User: The target is adenylate kinase isoenzyme 6 homolog from Pycnococcus provasolii.

Target sequence: MGKRSRQQSSVADARQTNVLITGTPGTGKSTLAAQLAQRTGLEHVDVGDVVRNSQDKLHDGWDEHNAAYVLNEDALLDHLEPLVGGRGGCIVDHHSSDFYPERWFDKVVVLTCDNTVLYNRLEGRGYAVHKIQENVQHEIMQCSVEEANDAYAKDFVEVMRSDTDEEMRGNLERLVAWVQSRTTTDAVTVTV

Starting minibinder: MSMYEEMLESLLKRSKGMSRKEKKEFLKEEIQENLKESDDKEEMMFLFFIQKEYFKILDKGDKK

All structures and binding outcomes here are computed predictions, not measurements.

What does Leu35Asn/Asp39Val/Gln51Asn do? The binder's Leu35 rests on the target's Gln133, Asp39 has no steady partner, and Gln51 hydrogen-bonds to the target's Gln137 and lies against Ile140.

Reply: Predicted binding is reduced, and the mutant cannot be placed reliably. Both asparagines may be too short to reach the target (whose residues here are all numbered above 100), but the mutations cannot be separated. The starting design remains the reference.

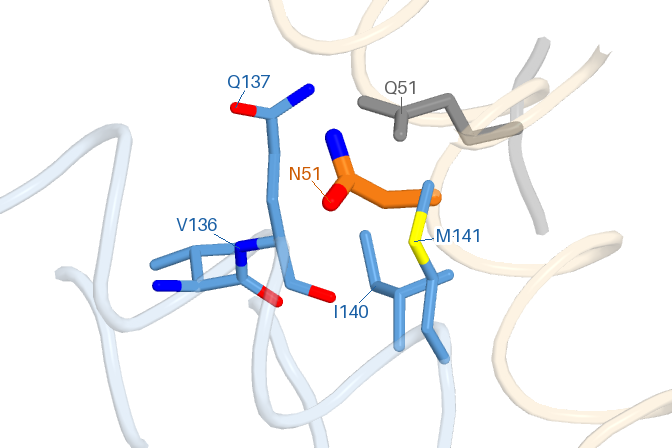
Gln51Asn overlaid on the earlier pose near Gln137 and Ile140, with the old side chain gray, the new one orange and target residues blue. The close-ups each come from a single predicted structure, whose polar contacts are dashed; some don't hold up in repeat predictions, and the text doesn't count them.

User: What about Met45Phe, where the binder's methionine lies against the target's Tyr119?

Reply: This mutant is expected to be a much stronger binder and becomes the reference. Phe45 keeps Tyr119, probably offering a firmer, aromatic surface. Elsewhere, the binder's Lys28, Lys52 and Phe55 pick up Met141, Ile140 and Gln142, respectively.

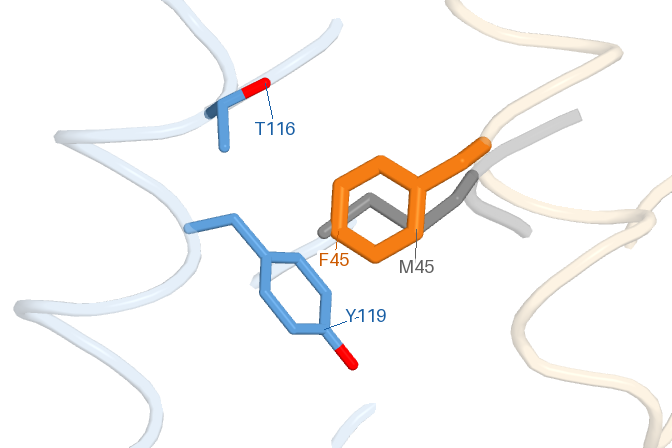
Met45Phe with the target's Thr116 and Tyr119.

User: And Lys24Arg? The lysine forms a salt bridge with the target's Glu146.

Reply: The calculation strongly disfavors it, so Lys24 stays. Arginine keeps the bridge, leans on Met141 and hydrogen-bonds to its backbone, so the contacts do not explain the loss.

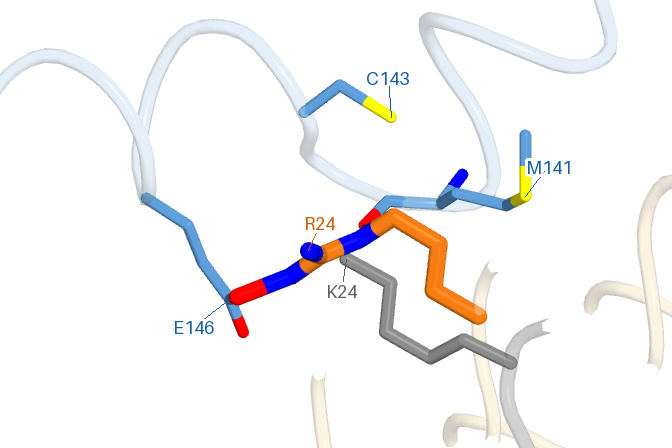
Lys24Arg with the target's Met141, Cys143 and Glu146.

User: How does Met44Gln fare? Met44 sits against the target's Tyr119 and Gln133.

Reply: It is predicted to be damaging and is dropped. Gln44 hydrogen-bonds to both partners, while the binder's Phe55 loses Gln142. In this background, the new bonds may not repay the cost of burying a polar group.

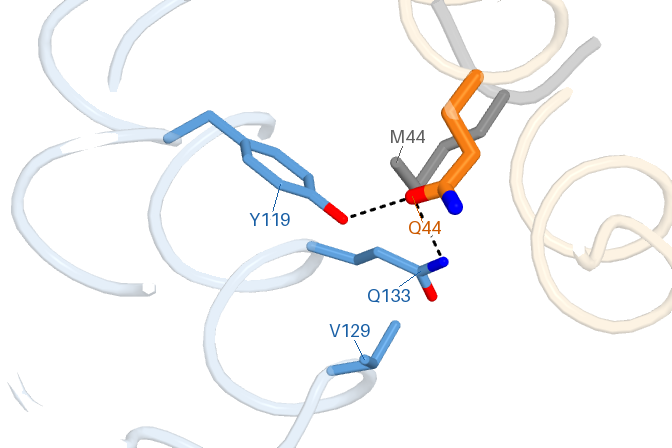
Met44Gln with the target's Tyr119, Val129 and Gln133.

User: What happens with Lys24Gln/Phe48Tyr/Phe55Tyr? Lys24 pairs with Glu146, Phe48 nestles among Gln133, Val136 and Ile140, and Phe55 covers Met141 and Gln142.

Reply: Predicted binding is sharply reduced, with no trustworthy placement, and the reference stands. Losing a charge pair or pushing hydroxyls into nonpolar surroundings could each contribute.

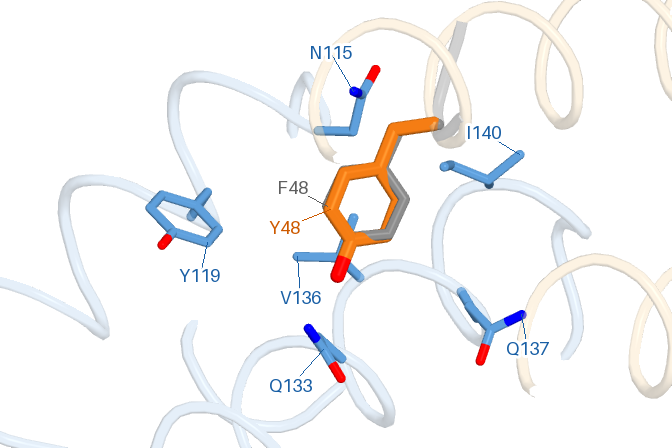
Phe48Tyr overlaid on the earlier pose, near the target's Tyr119, Val136 and Ile140.

User: And Lys24Ser/Leu35Ala/Lys41Leu? Lys24 bridges to Glu146, Leu35 touches Gln133, and Lys41 lies along Tyr119 while pairing with Glu123.

Reply: This is expected to be a far weaker binder and is set aside. Its position on the target is uncertain. The new side chains cannot form either salt bridge, and alanine offers little packing, but no single cause is isolated.

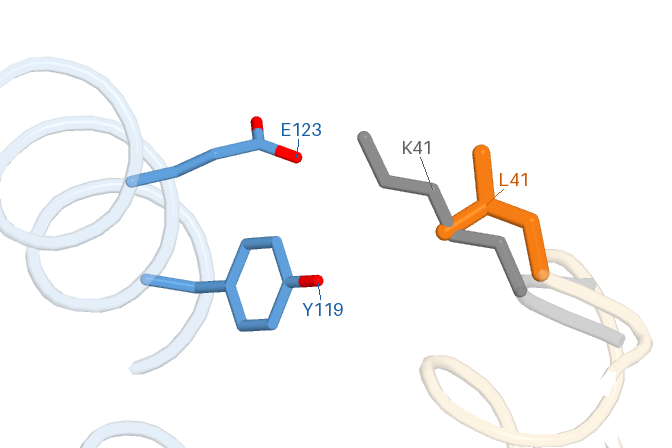
Lys41Leu overlaid on the earlier pose beside the target's Tyr119 and Glu123.

User: What of Lys28Tyr/Asp59Asn/Lys64Gln? Lys28 rests on Met141, Asp59 grazes Gln142, and Lys64 has no lasting contact.

Reply: The calculation favors this mutant, making it the reference. Tyr28 spans Gln137 and Met141, while Asn59 and Gln64 stay peripheral. The binder's Leu27 now reaches Met141, and its Ile31 and Leu35 reach Gln137. Broader packing along this binder helix is a plausible reason, though the tyrosine is not tested alone.

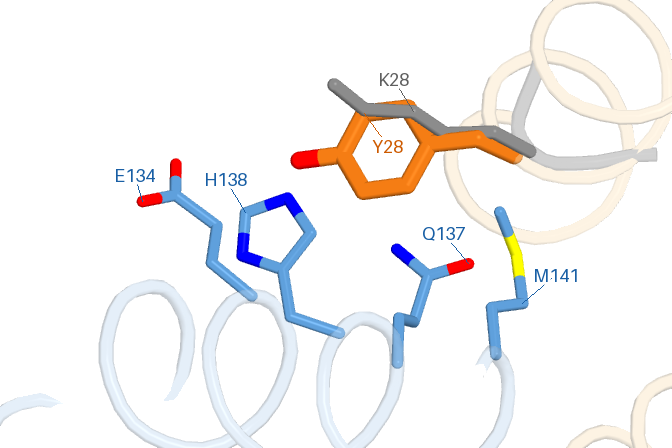
Lys28Tyr with the target's Glu134, Gln137, His138 and Met141.

User: How about Asn34Arg/Gln51Leu/Leu58Ile? Of these, only Gln51 engages the target, hydrogen-bonding to Gln137 and also touching Ile140 and Met141.

Reply: It is predicted to be very damaging, so the reference holds. Leu51 keeps the same neighbors without the hydrogen bond, and Arg34 and Ile58 remain out of contact. The binder's Leu27, Leu35 and Phe45 lose Met141, Gln137 and Thr116, respectively, suggesting a poorer overall fit.

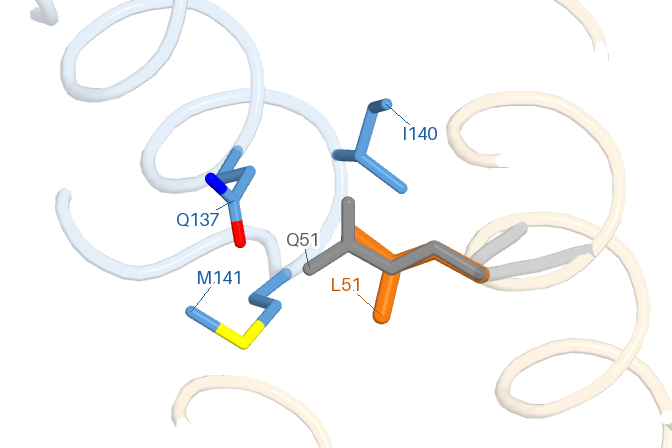
Gln51Leu with the target's Gln137, Ile140 and Met141.

User: And Leu35Ile/Lys41Arg/Lys52Ala? Leu35 covers Gln133 and Gln137, and Lys41 meets Tyr119 and Glu123. Lys52 pairs with Asp114, hydrogen-bonds to Asn115 and touches Ile140.

Reply: Predicted binding is reduced, and none of these is kept. Arg41 retains its partners and adds a hydrogen bond to Asn120, but Ile35 only brushes Gln133 and Ala52 only brushes Ile140. The lost packing and polar links probably outweigh the gain.

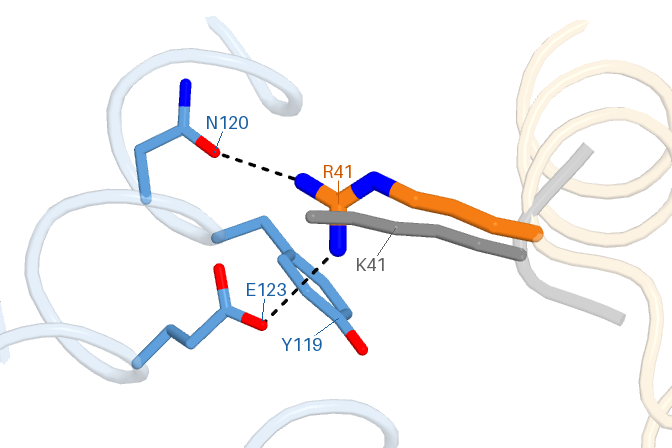
Lys41Arg with the target's Tyr119, Asn120 and Glu123.

User: What does Lys24Arg/Gln32Glu/Phe48Ile do? Lys24 contacts Met141 and Glu146, Gln32 skims Gln137, and Phe48 sits among Gln133, Val136 and Ile140.

Reply: It is strongly disfavored by the calculation and discarded, with no dependable binding arrangement. Isoleucine may underfill the ring's space, and Glu32 brings negative charge toward an acidic surface, but the blame cannot be assigned.

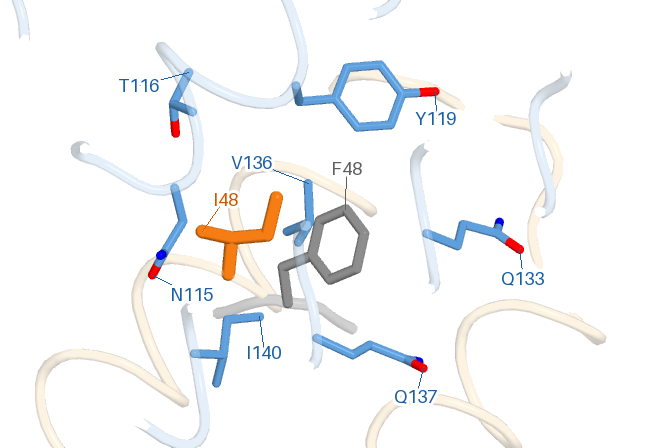
Phe48Ile with target residues including Tyr119, Gln133, Val136 and Ile140.

User: What about Ile31Val/Gln32Met/Leu35Val? Ile31 leans on Gln137, Gln32 hardly reaches it, and Leu35 lies over Gln133 and Gln137.

Reply: A much weaker binder is expected, leaving the reference in place. Met32 gains Gln133, Glu134 and Gln137, and Val35 touches Gln133 with a backbone hydrogen bond. However, Val31 loses contact, and the binder's Gln51 no longer packs against the target. The shorter valines may seat the helices differently.

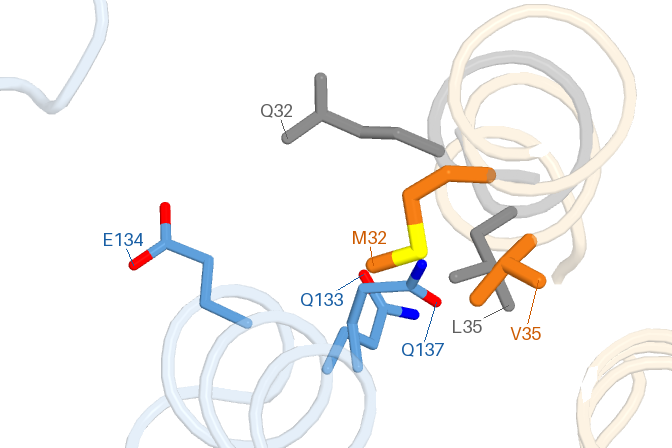
Gln32Met and Leu35Val with the target's Gln133, Glu134 and Gln137.

User: And Leu35Ala alone, at that same contact with Gln133 and Gln137?

Reply: Predicted binding is greatly reduced, and no convincing complex emerges, so Leu35 stays. Leucine's length and shape seem necessary to cover these glutamines, consistent with the losses in mutants carrying asparagine, isoleucine or valine here.

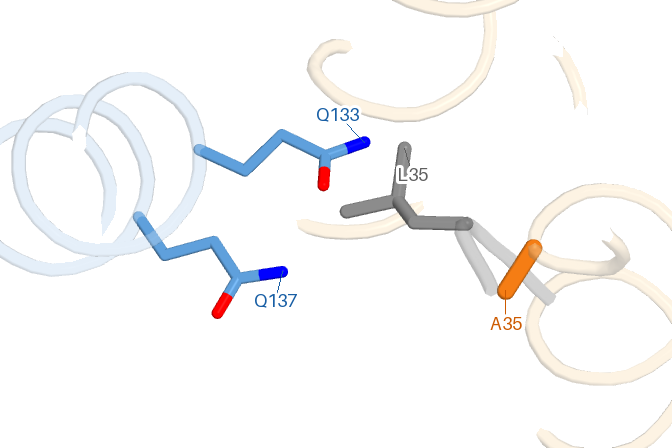
Leu35Ala with the target's Gln133 and Gln137.

User: How does Phe55Val fare? The ring lies against the target's Met141 and Gln142.

Reply: It is predicted to be advantageous and becomes the reference. Val55 keeps Met141, although the binder's Tyr28 loses it. The binder's Asn59 now hydrogen-bonds to Gln142, and its Lys24 to the Met141 backbone. A smaller side chain may let these neighbors approach.

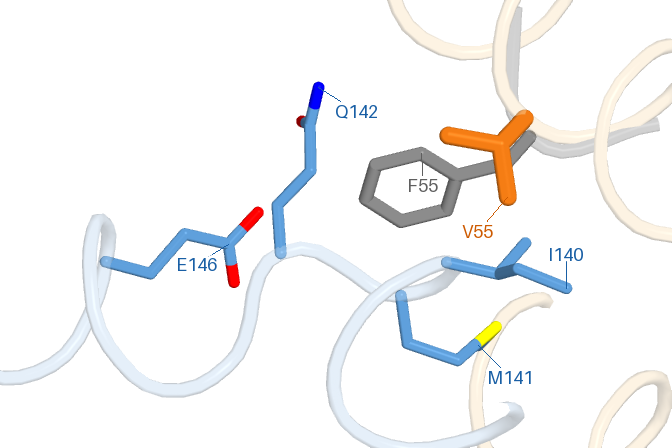
Phe55Val with the target's Ile140, Met141, Gln142 and Glu146.

User: And Leu27Ile, where the leucine touches the target's Met141?

Reply: It is predicted to be tolerated, with about the same outcome, so Leu27 is retained. Ile27 keeps Met141, and the binder's Tyr28 adds a backbone hydrogen bond with Gln137. Either nonpolar shape appears to serve.

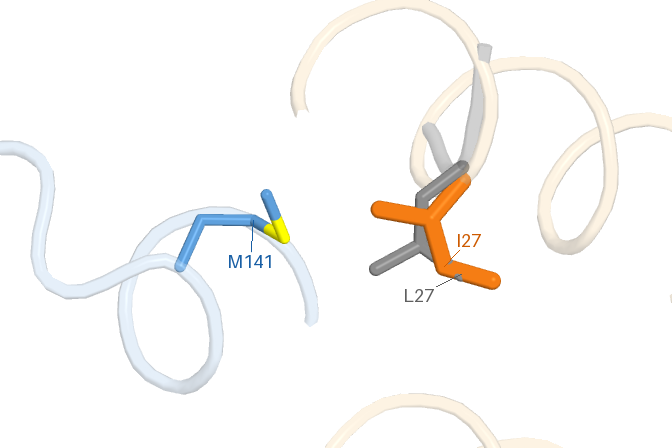
Leu27Ile with the target's Met141.

User: What happens with Lys24Arg/Gln32Lys/Met44Gln? Lys24 pairs with Glu146, rests on Met141 and bonds to its backbone. Gln32 skims Gln137, and Met44 lies against Tyr119 and Gln133.

Reply: Predicted binding is improved, and this becomes the reference. Arg24 keeps the Met141 contacts but touches Glu146 without a salt bridge. Lys32 only grazes Gln137, and Gln44 hydrogen-bonds to Tyr119 and Gln133. The binder's Phe48 gains Tyr119, while its Gln51 loses the hydrogen bond to Gln137. Lys24Arg and Met44Gln were each disfavored alone earlier, so the changed background or Lys32's charge may matter; the contacts do not settle it.

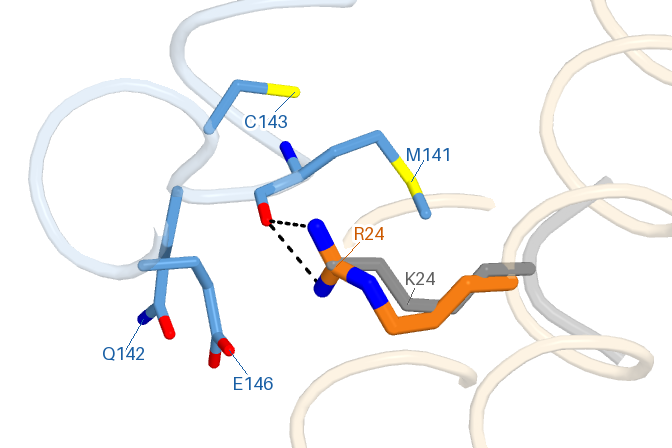
Lys24Arg with the target's Met141, Gln142, Cys143 and Glu146.

User: And Gln51Lys? The glutamine fits against the target's Gln137, Ile140 and Met141.

Reply: The calculation strongly disfavors it and gives no reliable placement, so Gln51 stays. Burying a charge here is probably costly. Mutants with asparagine or leucine also lose, suggesting that glutamine's length and neutral polarity suit the site.

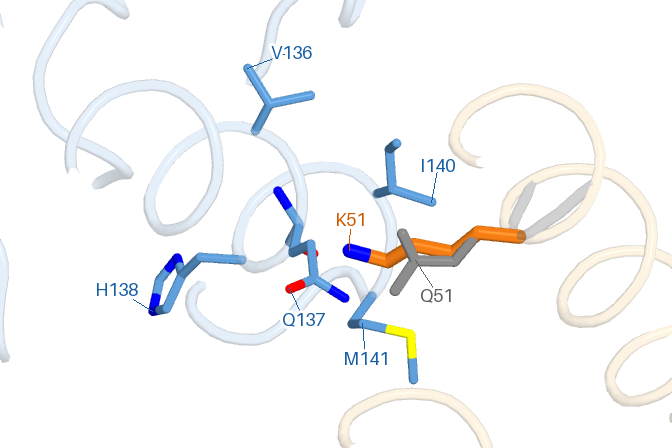
Gln51Lys overlaid on the earlier pose near the target's Gln137, Ile140 and Met141.

User: Which design is best overall?

Reply: The current reference, carrying Lys24Arg/Lys28Tyr/Gln32Lys/Met44Gln/Met45Phe/Phe55Val/Asp59Asn/Lys64Gln, is expected to be a much stronger binder than the start, with a confidently modelled interface.

Final sequence: MSMYEEMLESLLKRSKGMSRKEKREFLYEEIKENLKESDDKEEQFFLFFIQKEYVKILNKGDKQ

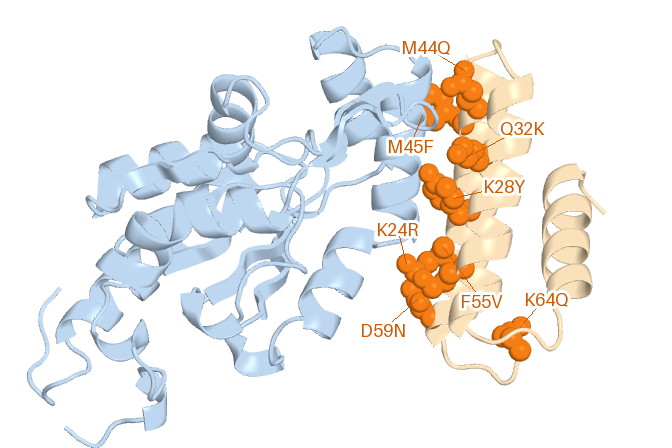
The final complex, with the target pale blue, the binder pale orange and side chains that differ from the start as orange spheres.

User: What does this target want from a binder?

Reply: The predictions favor two binder helices covering the target's Tyr119 and its stretch from Gln133 to Met141. Single mutations support Phe45 against Tyr119, Leu35 over Gln133 and Gln137, a compact Val55 on Met141, and neutral Gln51 beside Ile140. Position 27 accepts leucine or isoleucine. Evidence from combined mutations also favors keeping Phe48 against Val136 and Ile140, with Tyr28 and Ile31 on Gln137.

Around this core, the best model pairs the binder's Arg20, Lys41 and Lys52 with the target's Glu146, Glu123 and Asp114, and its Asn59 hydrogen-bonds to Gln142. Arg24 and Gln44 appear to depend on context.

The predictions argue against shrinking Leu35 or putting lysine at 51 and, less directly, against replacing Phe48 or removing the charges that face the target's acidic residues.